The target is a T6SS transcription factor RovC-like DNA binding domain-containing protein from Hyphomicrobiales: MNGSTGTDGTQSSTLRDEVPWSESLTSYDRQHFKIYLRILDACADNASEEEMAHRILGIDPSIEPVRAKKALRSHIDRANWMVTTGYKELFAG

The starting binder is an antibody Fv: VH: EVQLVQSGAEVKKPGASVKVSCKASGYTFNRHAVHWVRQAPGQGLEWIGGIIVIFGITKYRRKFQGRVTMTADTSTSTVYMELSSLRSEDTAVYYCTRGKGMLIGTPFDYWGQGTLVTVSS VL: DVQVTQSPSSLSASVGDRVTITCRSSQSLLDSDGNNYLSWYLHKPGKAPQLLIYGASSRHSGVPDRFSGSGSGTDFTLTISSLQPEDFATYYCLQSTDEPSTFGQGTKVEIK

Folding the sequences together gives this model.
Amino acid sequence: MNGSTGTDGTQSSTLRDEVPWSESLTSYDRQHFKIYLRILDACADNASEEEMAHRILGIDPSIEPVRAKKALRSHIDRANWMVTTGYKELFAG
Amino acid sequence: EVQLVQSGAEVKKPGASVKVSCKASGYTFNRHAVHWVRQAPGQGLEWIGGIIVIFGITKYRRKFQGRVTMTADTSTSTVYMELSSLRSEDTAVYYCTRGKGMLIGTPFDYWGQGTLVTVSS
Amino acid sequence: DVQVTQSPSSLSASVGDRVTITCRSSQSLLDSDGNNYLSWYLHKPGKAPQLLIYGASSRHSGVPDRFSGSGSGTDFTLTISSLQPEDFATYYCLQSTDEPSTFGQGTKVEIK
């Protein structure tokens, strides 16, 4: 947990560079499922990974290219798990 | 090809409820939101609400909150809209429409044929 | 709620005319992701609405080249470069940047 030098607020949850991974839904998943859906929608629209990292995760790939790529891949992987597997926990079924 | 096929026209009395179905085919059902839009006689299009199908999460326009329920059945690829406590001003053609993406804010790229609901005494 | 207002409310035109319809939003529709969530629809009586333009300027699959969209922020335009007989209809803009999504009041394009 970093003491952010940016703005703090109560508006939205803080994004992580690496998504916490579990075989079950996590609190991070429940707080950020819209990020996962935005990523998948952007992929379906053929957005580049640089565009997605910048627009969706707020990481500028021209300044932090390695961080942007890793964070995006982490979120893409979890988003794919969510829509193939994790969503089933929401329906108990 | 993408298709949304709605249930047939309904005639209802004030105070009753109506449930309109929208059966989807030709695409991966849970990868798109579904919305309901209506048009009353002589009026423009009005968004009623939508459902993020994969999660079953609904959002409704405030004026319909408490009277509308939207559900999705993934086993039949069908979305339902139920509107209760009907009034004469609810007479309209009701359309289901598919969101281009999974989130509610995406454009509506395919539409059902519409369902006329007539509310009269 | 975000209000979107179309201009004109109706117009009369002949086949071959260039038609311009505007949509003005009470708030900027440019989202933090750099996209304007503004779409245009064509609606004929007895038919389902049809998507023409999304993202302010992207043409939906199968929409003829004579339809184009432009604008950003608060002011948006749909242009029909050469009106065809099948284009006489009511046109709607829809904003989806802020909830709830809201339609403009419509612009009826009638034959002169």

Binder residues carry H: (heavy) or L: (light), target residues have no prefix, and numbering is sequential along each chain. All complexes are modeled, and all binding outcomes are predictions rather than measurements.

The site is largely helical. From CDR-H2, H:Ile54, H:Phe55 and H:Ile57 cover a hydrophobic patch comprising Phe33, Leu37, Met82, Val83, Tyr87 and Leu90. From CDR-H3, H:Met102 and H:Leu103 converge on Leu37, while H:Lys100 forms a salt bridge with Asp45. This design is the initial running best.

## Mutant 1

The binder carrying H:R31K/H:G101P is predicted to bind far less well than the running best. H:Arg31 (CDR-H1) and H:Gly101 (CDR-H3) originally only graze Val83 and Asp41, respectively, and the mutant cannot be placed reliably. Proline may restrict a loop conformation that glycine permits, although neither replacement is tested alone.

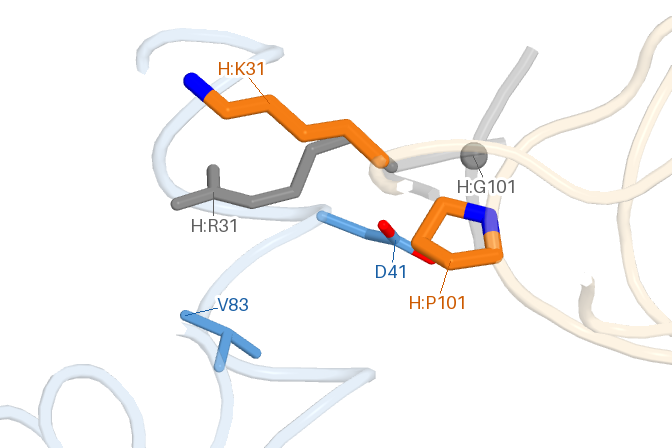
H:R31K/H:G101P is overlaid on the earlier pose near Asp41 and Val83, with old side chains gray, new ones orange and target residues blue. Each close-up shows one of several predicted models, with close polar atoms joined by dashes; the description keeps to bonds found in a majority of the models.

## Mutant 2

Relative to the running best, H:I54K/H:K59H gives a much poorer predicted binder. In CDR-H2, H:Ile54 rests against Val83 and Tyr87, whereas H:Lys59 makes no persistent contact. The new pose is uncertain, but burying a charge in the hydrophobic patch would plausibly be costly.

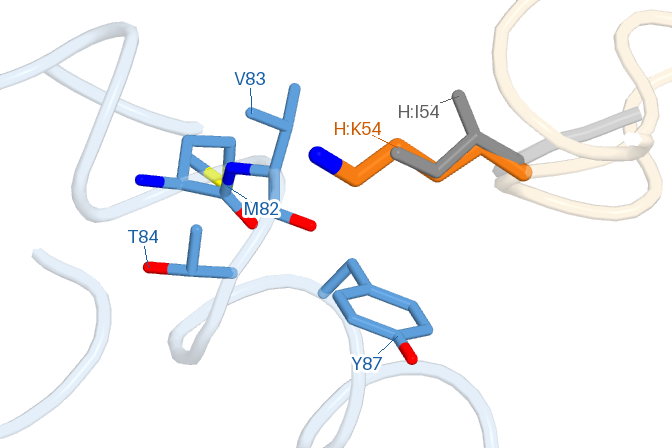
H:I54K is overlaid on the earlier pose beside Val83 and Tyr87.

## Mutant 3

H:I54L/H:F55H/L:D33S severely compromises predicted affinity. The original H:Phe55 nestles among Phe33, Leu37, Met82, Tyr87 and Leu90, surroundings that probably suit the smaller, more polar histidine poorly. With no dependable pose, effects from reshaping H:Ile54 or removing L:Asp33 (CDR-L1), which brushes Arg38 and Arg55, also remain possible.

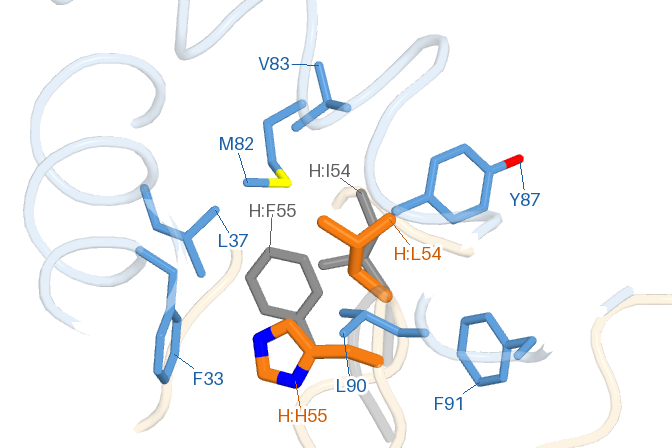
H:I54L/H:F55H is overlaid on the earlier pose among Phe33, Leu37, Val83 and Tyr87.

## Mutant 4

The expected effect of H:R31Y/H:F55W/L:D33F is to weaken binding greatly. Two charged residues at the rim become aromatic, and the central H:Phe55 ring is enlarged. Tryptophan may be too bulky for the space around Leu37 and Tyr87, although the new contacts are unresolved.

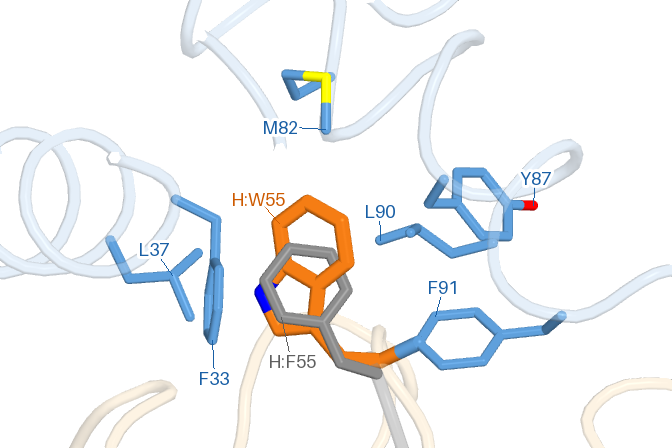
H:F55W is shown with Phe33, Leu37, Tyr87 and Leu90.

## Mutant 5

The binder carrying H:I54R/H:K59D falls far short of the running best in predicted binding. No trustworthy pose emerges. As in mutant 2, a cation replaces the isoleucine facing Val83 and Tyr87, a likelier liability than charge reversal at the noncontacting H:Lys59.

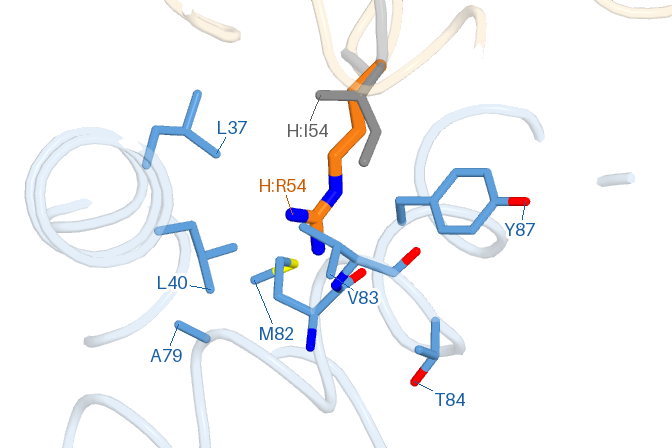
H:I54R is overlaid on the earlier pose near Met82, Val83 and Tyr87.

## Mutant 6

Compared with the running best, H:N30F/H:I52G makes a far poorer binder in the model. H:Asn30 (CDR-H1) only skims Tyr87, as H:Ile52 (CDR-H2) does Leu37, and the mutant's placement is unclear, so contacts explain little. Glycine might loosen the loop that presents H:Ile54 and H:Phe55.

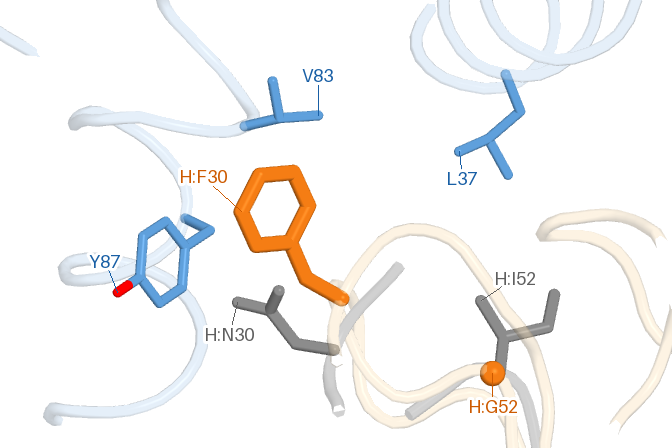
H:N30F/H:I52G is shown with Leu37, Val83 and Tyr87.

## Mutant 7

H:N30D/H:I54T sharply reduces computed affinity. Threonine keeps isoleucine's β-branch but offers Val83 and Tyr87 less nonpolar surface, while aspartate adds a charge nearby. Lacking a reliable pose, one can only infer that this edge disfavors extra polarity.

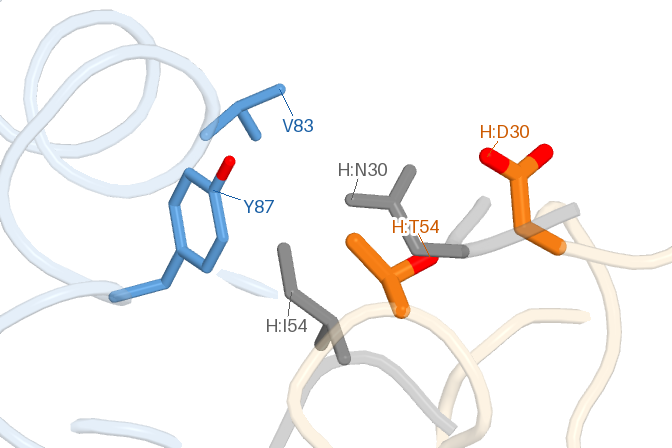
H:N30D/H:I54T is shown beside Val83 and Tyr87.

## Mutant 8

H:I52M/H:M102I is predicted to weaken binding substantially. H:Met102 originally lies against Leu37 and Leu40, with its backbone hydrogen-bonded to Asp41. The mutant has no well-defined pose. Branching close to the backbone could disturb this arrangement, or H:Met52 could fit poorly near Leu37.

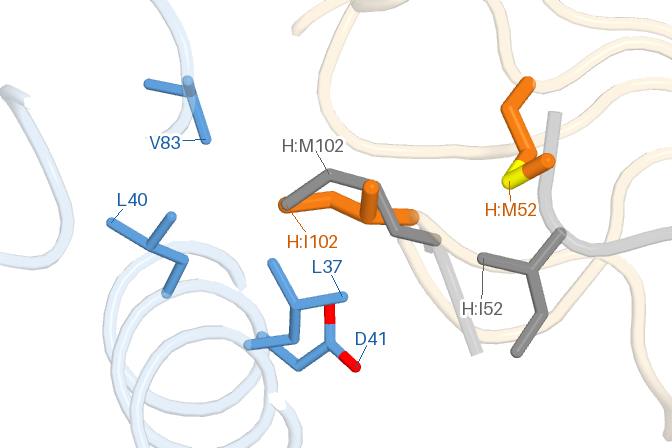
H:I52M/H:M102I is shown with Leu37, Leu40, Asp41 and Val83.

## Mutant 9

The binder carrying H:F55W/H:T106S greatly underperforms the running best in modeled binding. Its contacts cannot be assigned. Because H:Thr106 (CDR-H3) hardly reaches Asp41 and serine is a conservative replacement, suspicion again falls on the bulk of H:Trp55.

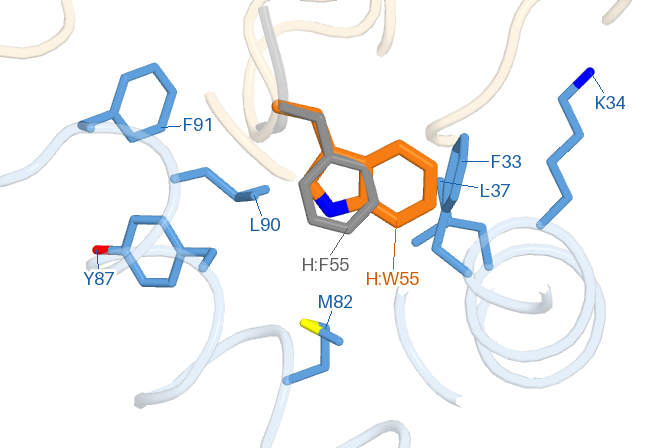
H:F55W is overlaid on the earlier pose among Phe33, Leu37, Tyr87 and Leu90.

## Mutant 10

Relative to the running best, H:F55N/H:M102A yields a much weaker predicted binder. Both original side chains contact Leu37, and their replacements are smaller and less hydrophobic. The pose is indeterminate, but much of the central packing is probably lost.

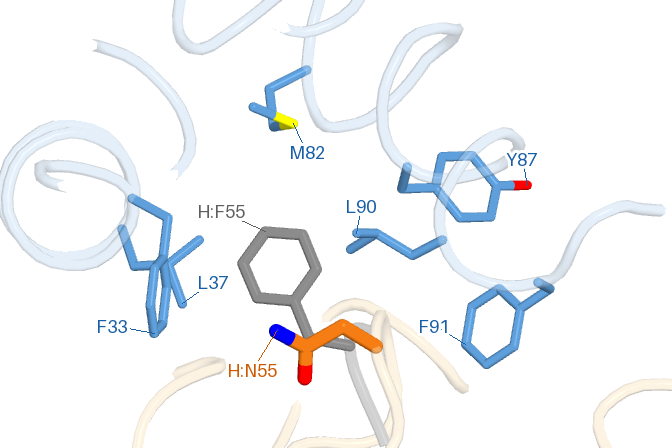
H:F55N is overlaid on the earlier pose near Phe33, Leu37 and Tyr87.

## Mutant 11

H:I54W/L:D33Q strongly compromises expected affinity. Tryptophan may crowd Val83 and Tyr87 where isoleucine fits, and glutamine removes a negative charge near Arg38 and Arg55. No credible pose distinguishes these explanations. The starting design remains the running best.

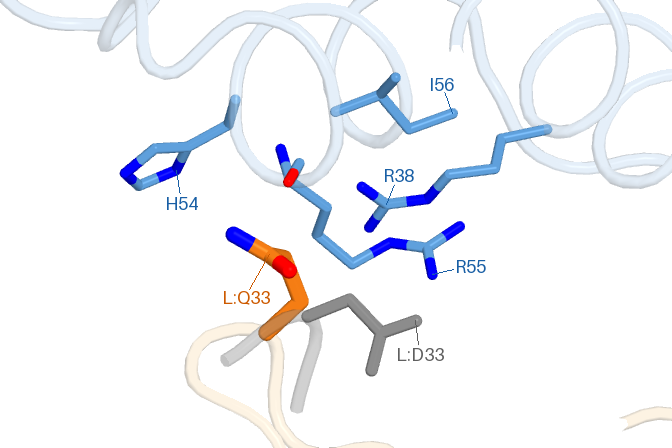
L:D33Q is overlaid on the earlier pose near Arg38 and Arg55.

## Mutant 12

The predicted effect of H:K100R/H:I104L is to strengthen binding greatly. In CDR-H3, H:Arg100 retains the salt bridge to Asp45, and H:Leu104, like the isoleucine before it, makes no lasting target contact. Between them, the H:Leu103 backbone gains a hydrogen bond to Asp41.

Arginine's guanidinium group may engage the carboxylate more effectively than lysine's amine, or H:Leu104 may help seat the loop. Their contributions cannot be separated, and both are carried forward.

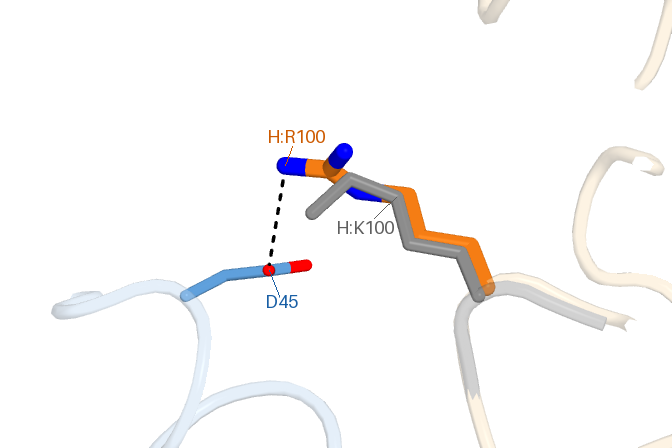
H:K100R is shown with Asp45.

## Mutant 13

The binder carrying H:I54L/L:D33R underperforms the new running best in predicted binding. H:Leu54 preserves contact with Val83 and Tyr87. Whereas L:Asp33 makes a backbone hydrogen bond to Arg55, L:Arg33 bonds to that residue's backbone and leans on Arg55 and Ile56, but brings positive charge close to Arg38. This repulsion, together with loss of the H:Leu103–Asp41 bond, may outweigh the added packing. Neither replacement is kept.

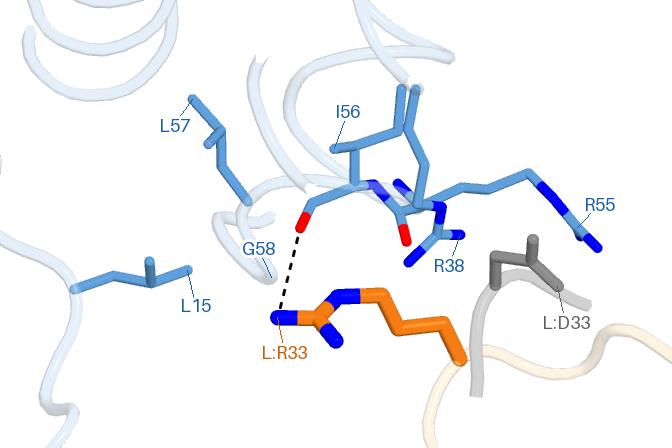
L:D33R is shown with Arg38, Arg55 and Ile56.

## Mutant 14

Against the running best, H:I52V/L:G34R makes a poorer predicted binder. H:Val52 remains in marginal contact with Leu37, and L:Arg34 (CDR-L1) lies against Arg55, which glycine scarcely reaches. However, the pose shifts and the H:Leu103–Asp41 bond again disappears, suggesting that CDR-H3 seating matters more than extra peripheral contact. The pair is discarded.

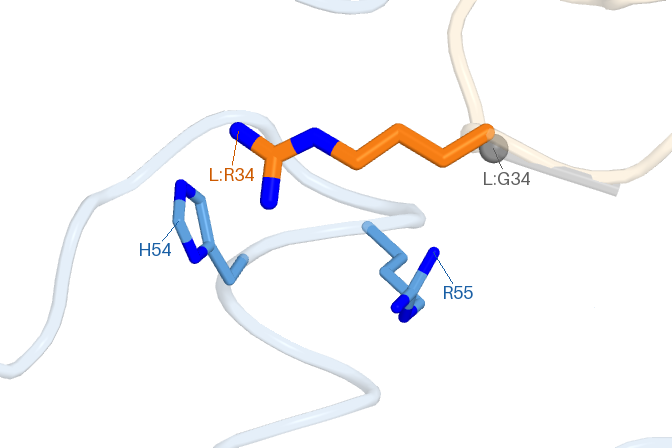
L:G34R is shown beside His54 and Arg55.

## Mutant 15

L:E99D/L:P100I boosts predicted affinity. Neither original CDR-L3 residue engages the target consistently, but L:Asp99 now forms a salt bridge with Lys34. The shorter side chain may position its carboxylate better, or L:Ile100, itself without a stable contact, may free the loop from proline's constraint. Both join the running best.

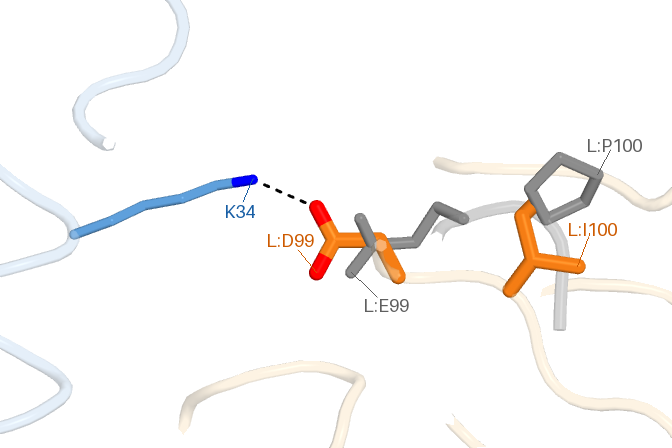
L:E99D/L:P100I is shown with Lys34.

## Mutant 16

H:T28N/H:V53P/H:M102L is computed to strengthen binding. H:Leu102 keeps methionine's contacts with Leu37 and Leu40 and the backbone bond to Asp41, but relinquishes Val83, which H:Phe55 now reaches. L:Asp31 gains a salt bridge to Arg38. Like their predecessors, H:Asn28 (CDR-H1) has no regular contact and H:Pro53 (CDR-H2) only grazes Phe91.

Leucine branches farther from the backbone than isoleucine and is larger than alanine, which may explain the contrast with mutants 8 and 10. Proline might also stiffen CDR-H2 favorably. No replacement is isolated, and all three are carried forward.

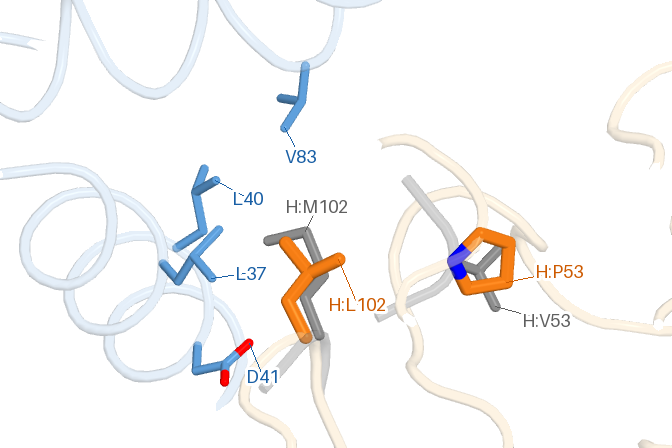
H:V53P/H:M102L is shown with Leu37, Leu40, Asp41 and Val83.

## Mutant 17

The binder carrying H:N30T/L:D31K is predicted to bind less well than the running best. Neither new residue holds a target contact, so both the faint H:Asn30 contact with Tyr87 and the salt bridge from L:Asp31 (CDR-L1) to Arg38 are lost. The charge reversal is the likelier cause, and the pair is not retained.

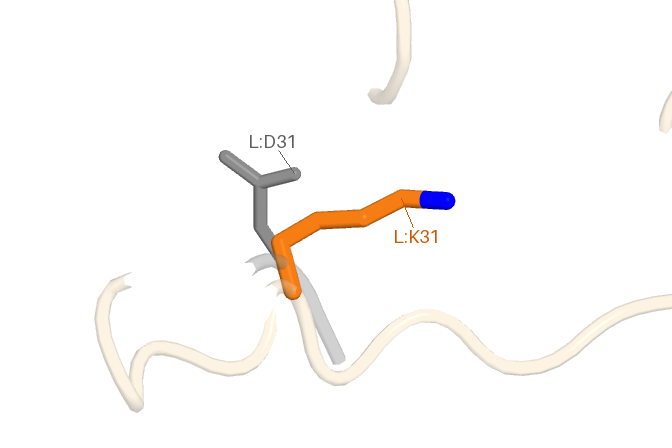
L:D31K is shown with the old binder overlaid on the new pose and no target residue close enough to draw.

## Final design and target preferences

The best design overall is mutant 16, which combines H:T28N/H:V53P/H:K100R/H:M102L/H:I104L/L:E99D/L:P100I and is predicted to bind far better than the starting Fv.

Its sequence is: VH: EVQLVQSGAEVKKPGASVKVSCKASGYNFNRHAVHWVRQAPGQGLEWIGGIIPIFGITKYRRKFQGRVTMTADTSTSTVYMELSSLRSEDTAVYYCTRGRGLLLGTPFDYWGQGTLVTVSS VL: DVQVTQSPSSLSASVGDRVTITCRSSQSLLDSDGNNYLSWYLHKPGKAPQLLIYGASSRHSGVPDRFSGSGSGTDFTLTISSLQPEDFATYYCLQSTDDISTFGQGTKVEIK

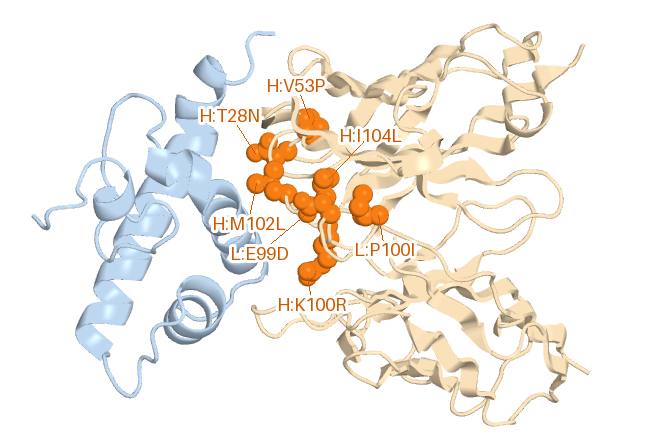
The final complex is shown with the target pale blue, the binder pale orange and side chains that differ from the start as orange spheres.

This confidently modeled interface suggests that the predictions favor a closely fitted hydrophobic center. H:Phe55 supplies an aromatic ring against Phe33, Leu37, Val83, Tyr87 and Leu90. It is flanked by the aliphatic H:Ile54 on Val83 and Tyr87 and H:Ile57 on Phe33, with H:Arg31 also resting on Val83. In CDR-H3, H:Leu102 covers Leu37 and Leu40, H:Leu103 covers Lys34, Leu37 and Arg38, and both backbones hydrogen-bond to Asp41.

Around this center, the predictions favor complementary charges: H:Arg100 opposite Asp45, L:Asp31 and L:Asp33 opposite Arg38, and L:Asp99 opposite Lys34.

Because replacements always come in combination, individual liabilities are inferred. The predictions disfavor charged, polar or oversized residues in place of H:Ile54, a larger or more polar residue in place of H:Phe55, and a very small or β-branched residue in place of H:Leu102. They also disfavor added positive charge in CDR-L1 and changes that cost the H:Leu103 backbone its bond to Asp41.